# Designing a minibinder for a dinitrogenase cofactor biosynthesis protein

The target is the dinitrogenase iron-molybdenum cofactor biosynthesis protein.

Target sequence: MKIAVSATDGNMDAMVDMRFGRCAYFVIVEVEGNEIKGYEAVRNPSTAAMRGAGIQAAQMVANKGAEVVIAGNVGPNAFDVLSGAGLKIVTGVGGVTVREAVQKYLNGELRETRTPTPPGFGRGWGRRMGKGRRW

Starting binder sequence: QRYGNLTVRERGGYIEFQFYDPDDDAYYGYFVPANASVEELRRLLERFERYYAATDSPEVRRALERAMEIARELIRERAAEERARQQ

Folding the sequences together gives this model.
Amino acid sequence: MKIAVSATDGNMDAMVDMRFGRCAYFVIVEVEGNEIKGYEAVRNPSTAAMRGAGIQAAQMVANKGAEVVIAGNVGPNAFDVLSGAGLKIVTGVGGVTVREAVQKYLNGELRETRTPTPPGFGRGWGRRMGKGRRW
Amino acid sequence: QRYGNLTVRERGGYIEFQFYDPDDDAYYGYFVPANASVEELRRLLERFERYYAATDSPEVRRALERAMEIARELIRERAAEERARQQ
Repeated sequence: MKIAVSATDGNMDAMVDMRFGRCAYFVIVEVEGNEIKGYEAVRNPSTAAMRGAGIQAAQMVANKGAEVVIAGNVGPNAFDVLSGAGLKIVTGVGGVTVREAVQKYLNGELRETRTPTPPGFGRGWGRRMGKGRRW
Repeated sequence: QRYGNLTVRERGGYIEFQFYDPDDDAYYGYFVPANASVEELRRLLERFERYYAATDSPEVRRALERAMEIARELIRERAAEERARQQ
């Protein structure tokens, strides 16, 4: 299987990039059983996009045949593209390398994220008060 | 341990062969255990041969030729070690 990781550089020792749509690289890790066999590290062309970076990045990752995405934050538009393509999405991963993130996933230490991150990083998440309120 | 578009590193009990492919603007990494068996090294060699067949880049082809030379040398060394242990 292939696991896509948002990364700050193009190798397994790079840190996970907290951004999905504007991360520096995607590291597409090839795994066989619990063994990392190799990777493809692609510079993210969406890093400088004026609009739609998350959607473009999600389309590229899906087209690379990834089955899992590991990232810090994934916005709702990117999430919809990834989810619609059938990818498992793992968010909230930071402070670790690509290798560590993949190993944690293979060891069952990371949970699939089933809801998208709201637009505007952290804005209004703790302030949502129910249906019909601004967020 | 850089050989043009190939970098070879030993780290954490593994050998990494990393290629920079300028046509793709991408890095490709391949791992084998530092103590890999002959069979594991032969599988690595087959992966390099597939990449060689799939690329038109002269730089990547030269890097793969070097990586395949290294893999064949490791196979010869490991095969000799395996024979010695069976005696």

All structures and effects on binding described here are computed predictions, not laboratory measurements.

Trial 1. The starting binder is the first template, and it receives Y14→E and F31→Q. Binder Y14 only grazes target E35, while F31, on the binder's fourth strand, lies against target M12 and I36 through Y39 and pairs its backbone with K37. Predicted binding is greatly reduced. The variant has no reliable placement on the target, perhaps because polar side chains replace a hydrophobic surface, though neither substitution can be blamed alone.

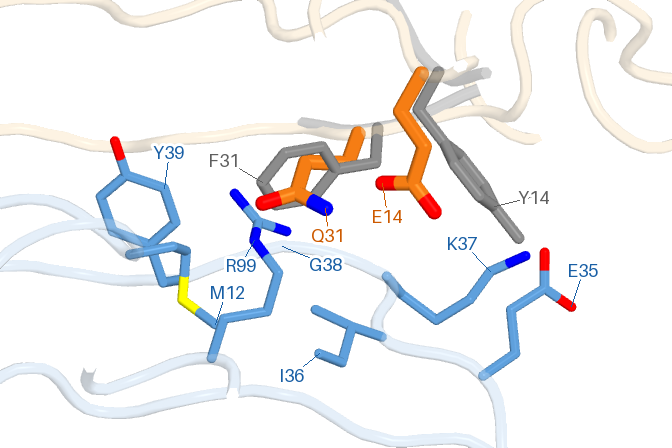
Y14→E and F31→Q, with old side chains in gray, new ones in orange, and target residues including M12, E35, I36 and Y39 in blue. In every panel, a dashed line is a polar contact in that particular model; the discussion ignores those that don't recur across predictions.

Trial 2. E16→L and G29→M change binder residues that hydrogen-bond to target Y39, E16 through its side chain and G29 backbone to backbone. The pair is computed to be highly unfavorable. No dependable complex emerges. Leucine cannot form glutamate's hydrogen bond, and methionine may not fit where glycine sits.

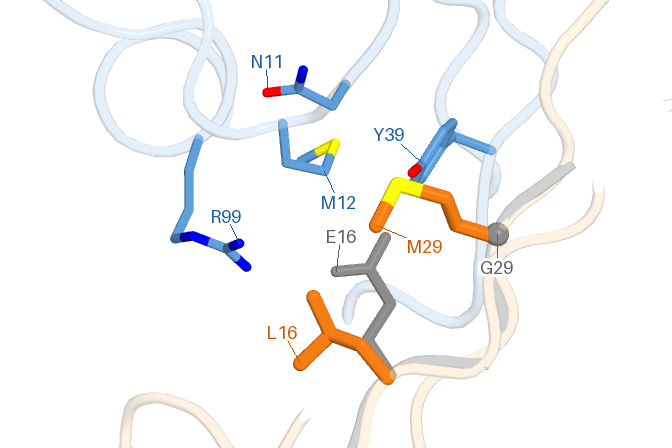
E16→L and G29→M, overlaid on the template's pose, near target N11, M12, Y39 and R99.

Trial 3. R43→E reverses a charge on the binder's first helix, where the arginine has no lasting contact with the target. Predicted binding is essentially unchanged, and the template stays. The glutamate finds no steady partner either, which probably explains the indifference. Elsewhere, binder R11 moves near the similarly charged target R99.

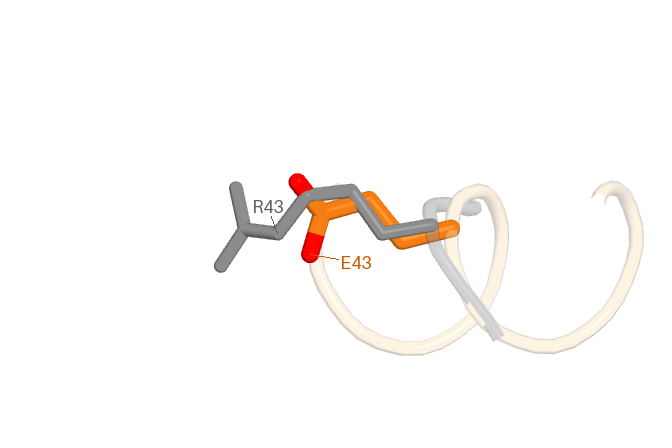
R43→E on the binder, with no target residue close enough to draw.

Trial 4. Q18→R lengthens a side chain on the binder's third strand, where glutamine hydrogen-bonds to target Y39. The variant is expected to be a stronger binder and becomes the template. Arginine keeps that bond and adds one to the backbone of target G10. Its long reach and branched tip likely let it bridge the target's strand and the neighboring loop.

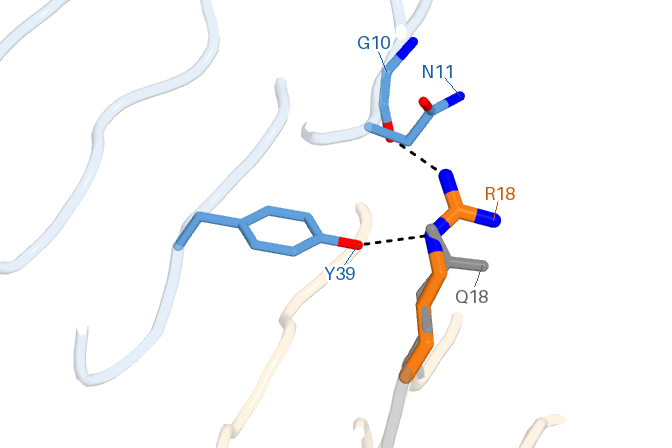
Q18→R beside target G10, N11 and Y39.

Trial 5. R43→E is now made on the template carrying R18, where binder R43 still lacks a stable target contact. Predicted binding is again about the same, and the substitution is not kept. E43 also stays disengaged, suggesting that charge at this position matters little to the interface.

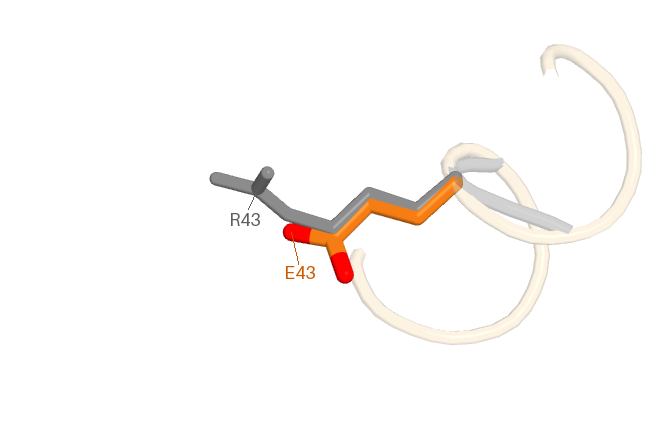
R43→E, with the template overlaid on the variant's pose and no target residue near enough to show.

Trial 6. F31→L swaps an aromatic ring for a smaller hydrophobic group. The phenylalanine rests against target M12 and I36 through Y39, with a backbone hydrogen bond to K37. Predicted binding is improved, and L31 joins the template. Leucine retains the K37 bond and the Y39 contact, while binder E16 now also nestles against Y39. The loss of the other contacts makes the gain hard to explain, although a smaller side chain may let the strands settle together more comfortably.

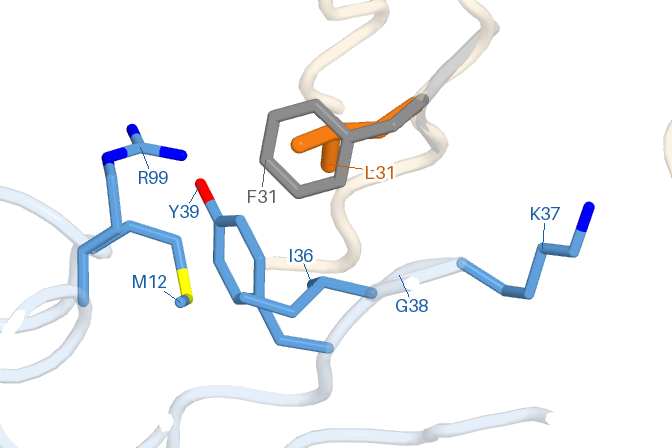
F31→L among target M12, I36 through Y39, and R99.

Trial 7. Y28→N shortens a fourth-strand residue that both leans on target E40 and hydrogen-bonds to it. The substitution is computed to be unfavorable and is dropped. Asparagine only brushes target Y39 and E40. Binder A26 gains contact with target E40 and V42, but binder D24 brings its negative charge close to that same glutamate. Asparagine seems too short to do tyrosine's job.

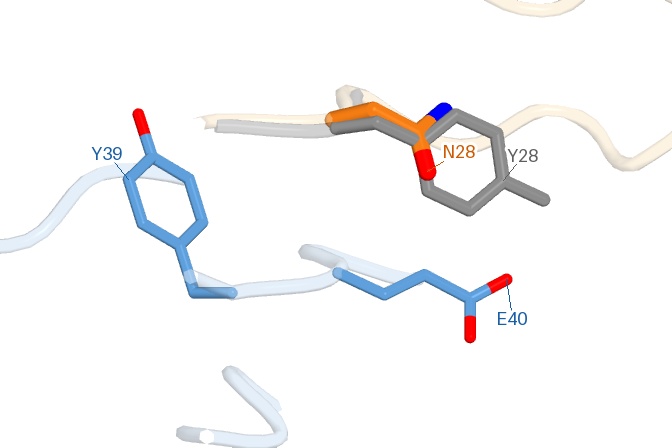
Y28→N next to target Y39 and E40.

Trial 8. Y27→D replaces a binder tyrosine whose only steady contact in this template is a backbone hydrogen bond with target A41. The result is expected to be a much weaker binder, so Y27 stays. The backbone bond survives, and the contacts do not explain the drop. One possibility is that aspartate, a poor strand former, unsettles a segment already carrying the acidic D24 and D25.

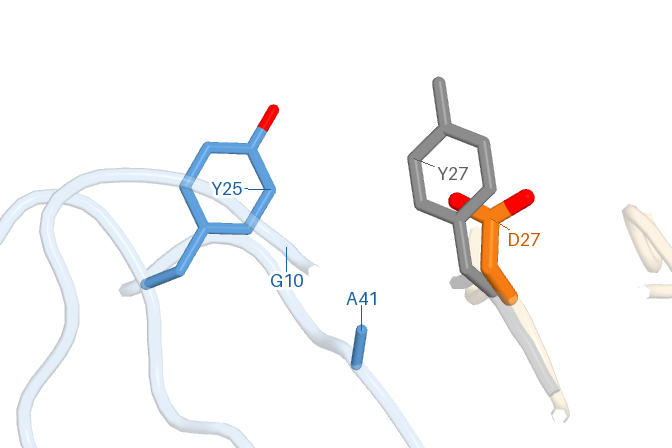
Y27→D with target G10, Y25 and A41.

Trial 9. G29→V and L31→D both alter the fourth strand. Binder G29 pairs with the backbone of target Y39, while L31 pairs with K37 and touches Y39. Predicted binding is sharply reduced, and the template stands. The variant cannot be placed with confidence. Valine may crowd the paired strands, aspartate may resist burial in a hydrophobic spot, or both.

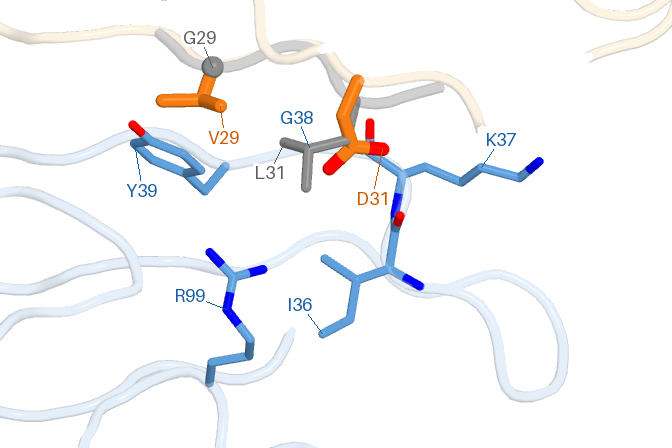
G29→V and L31→D, overlaid on the template's pose, near target I36 through Y39 and R99.

Trial 10. R18→K changes the shape of the positive side chain that hydrogen-bonds to target Y39 and the G10 backbone. This is computed to be unfavorable, and arginine remains. Lysine makes only glancing contact with target G10, N11 and Y39, and the salt bridge from binder D25 to target R43 disappears. Arginine's hydrogen-bonding geometry apparently supplies something that charge alone cannot.

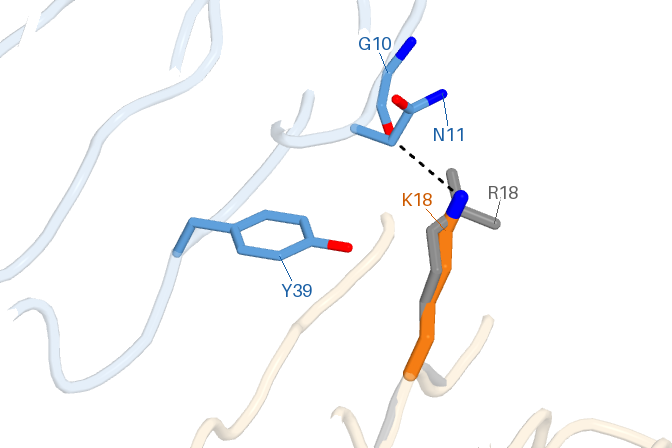
R18→K beside target G10, N11 and Y39.

Trial 11. R18→E comes with D25→L. Binder R18 links target G10 and Y39, and D25 forms the salt bridge with target R43. Predicted binding is reduced, and neither substitution is kept. E18 bonds to Y39 but misses G10, while L25 merely skims target A41 and V42. Binder E16 leaves Y39 for a salt bridge with target R99, and binder Y14 engages target I36. These new interactions seem not to repay the lost ones, though each substitution's share is unknown.

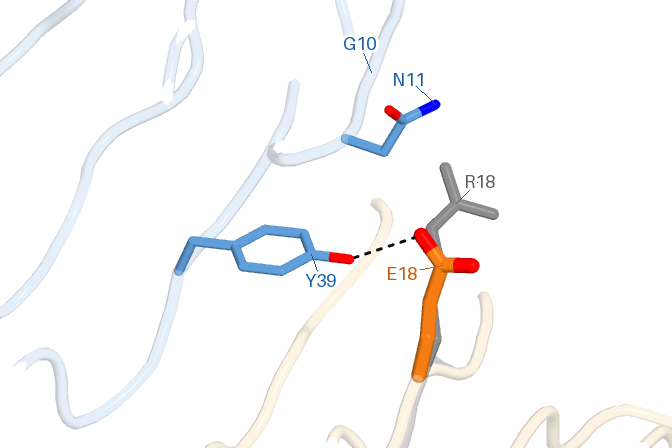
R18→E with target G10, N11 and Y39.

Trial 12. A26→L and R47→F add hydrophobic side chains to the binder's fourth strand and first helix. A26 sits at the fringe of target E40 through V42, while R47 forms a salt bridge with target E30 and a hydrogen bond to the K37 backbone. The variant is expected to be a far weaker binder and is set aside. It yields no trustworthy bound structure. Losing arginine's polar contacts is a plausible cause, but crowding by leucine could also contribute.

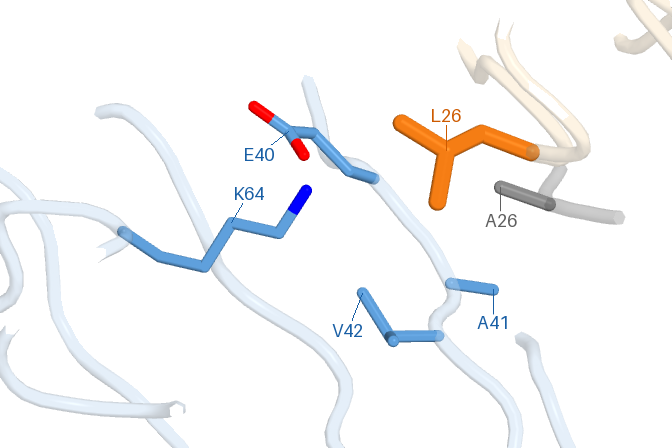
A26→L near target E40, A41, V42 and K64.

Trial 13. R11→A is combined with Y27→W. On the binder's second strand, R11 lies against target D13 in a salt bridge but also sits near the positive target R99; Y27 pairs with the backbone of target A41. The combination is computed to be favorable and becomes the template. The A11 backbone hydrogen-bonds to R99, and W27 preserves the A41 pairing. Binder Y14 and L31 close in on target I36, with Y14 also bonding to its backbone. Relief of charge repulsion may help, as may the larger ring, but neither substitution is tested alone.

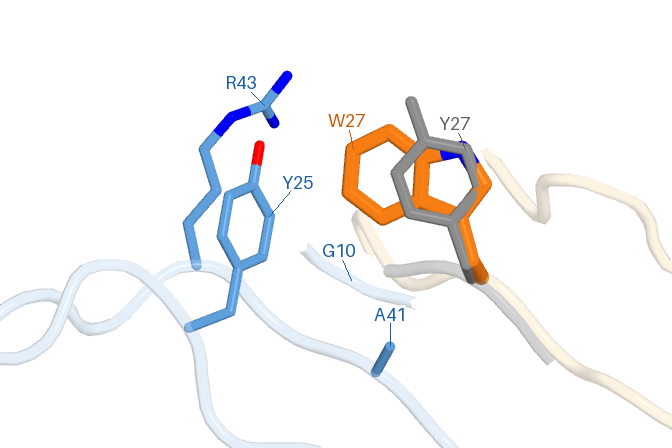
Y27→W near target G10, Y25, A41 and R43.

Trial 14. Y14→W enlarges a third-strand residue that now rests on target E35 and I36 and hydrogen-bonds to the I36 backbone. Predicted binding is reduced, so tyrosine stays. Tryptophan holds only the E35 contact. Binder L31 shifts from target I36 toward K37 and G38, and binder P33 and R47 lose their packing against target E35 and K37, respectively. Tyrosine's hydroxyl probably helps hold this end of the interface in place.

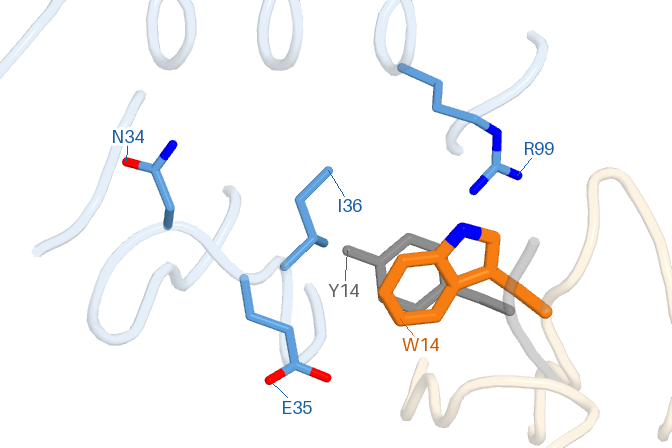
Y14→W beside target N34, E35, I36 and R99.

Trial 15. G29→V and L31→F add bulk where the binder's backbone pairs with target Y39 and K37, and where L31 touches I36 and Y39. Together they are computed to be strongly unfavorable and are discarded. No convincing binding arrangement is found. Because earlier templates accommodate F31, suspicion falls mainly on valine, though this trial does not isolate it.

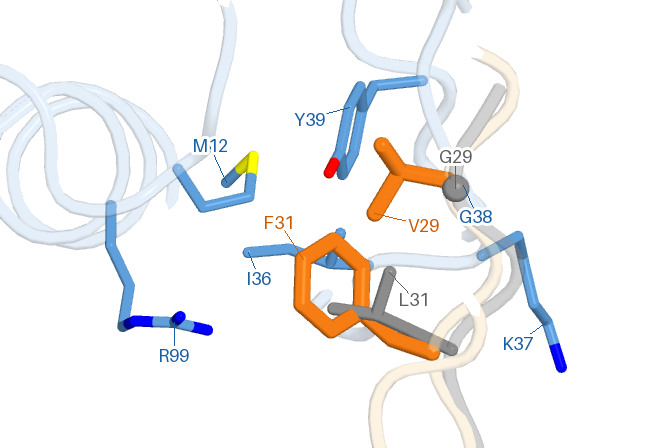
G29→V and L31→F, overlaid on the template's pose, near target M12, I36 through Y39, and R99.

Trial 16. E16→I and L31→Q make a polar position hydrophobic and a hydrophobic one polar. Binder E16 lies against target Y39 and hydrogen-bonds to it, while L31 contacts I36 and Y39 and pairs with K37. Predicted binding is greatly reduced, leaving the template as it is. The variant's position on the target is uncertain, possibly because Y39 loses both a hydrogen-bond partner and a nonpolar neighbor.

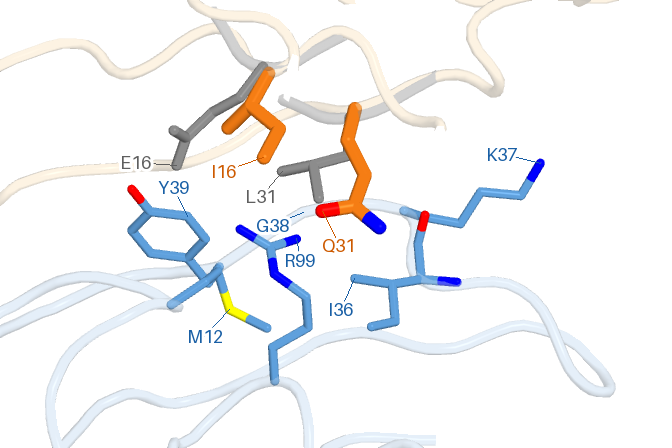
E16→I and L31→Q, overlaid on the template's pose, near target M12, I36 through Y39, and R99.

The best design is the template from trial 13, carrying R11→A, Q18→R, Y27→W and F31→L. Its modelled interface is confident, and it is expected to be a much stronger binder than the starting design.

Final binder sequence: QRYGNLTVREAGGYIEFRFYDPDDDAWYGYLVPANASVEELRRLLERFERYYAATDSPEVRRALERAMEIARELIRERAAEERARQQ

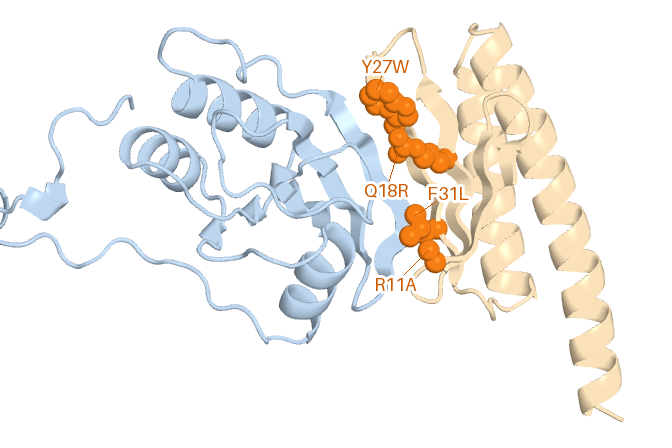
The final complex, with the target in pale blue, the binder in pale orange, and side chains that differ from the start as orange spheres.

For this target, the predictions favor a binder strand whose positions 27, 29 and 31 pair backbone to backbone with target A41, Y39 and K37. They prefer an aromatic residue at 27, tyrosine at 28 against target E40, glycine at 29 and leucine at 31. On the adjacent binder strand, they favor Y14 reaching the target's I36 backbone, E16 meeting Y39, and R18 bridging Y39 and G10. The best design also retains salt bridges from binder D25 to target R43 and from binder R47 to target E30, and has alanine at 11 near target R99.

The predictions argue against aspartate at binder position 27, asparagine at 28, lysine at 18 and tryptophan at 14. Larger residues at 29, polar ones at 31, leucine at 26 and hydrophobic replacements at 16, 25 or 47 also look worth avoiding, although that evidence comes only from paired substitutions.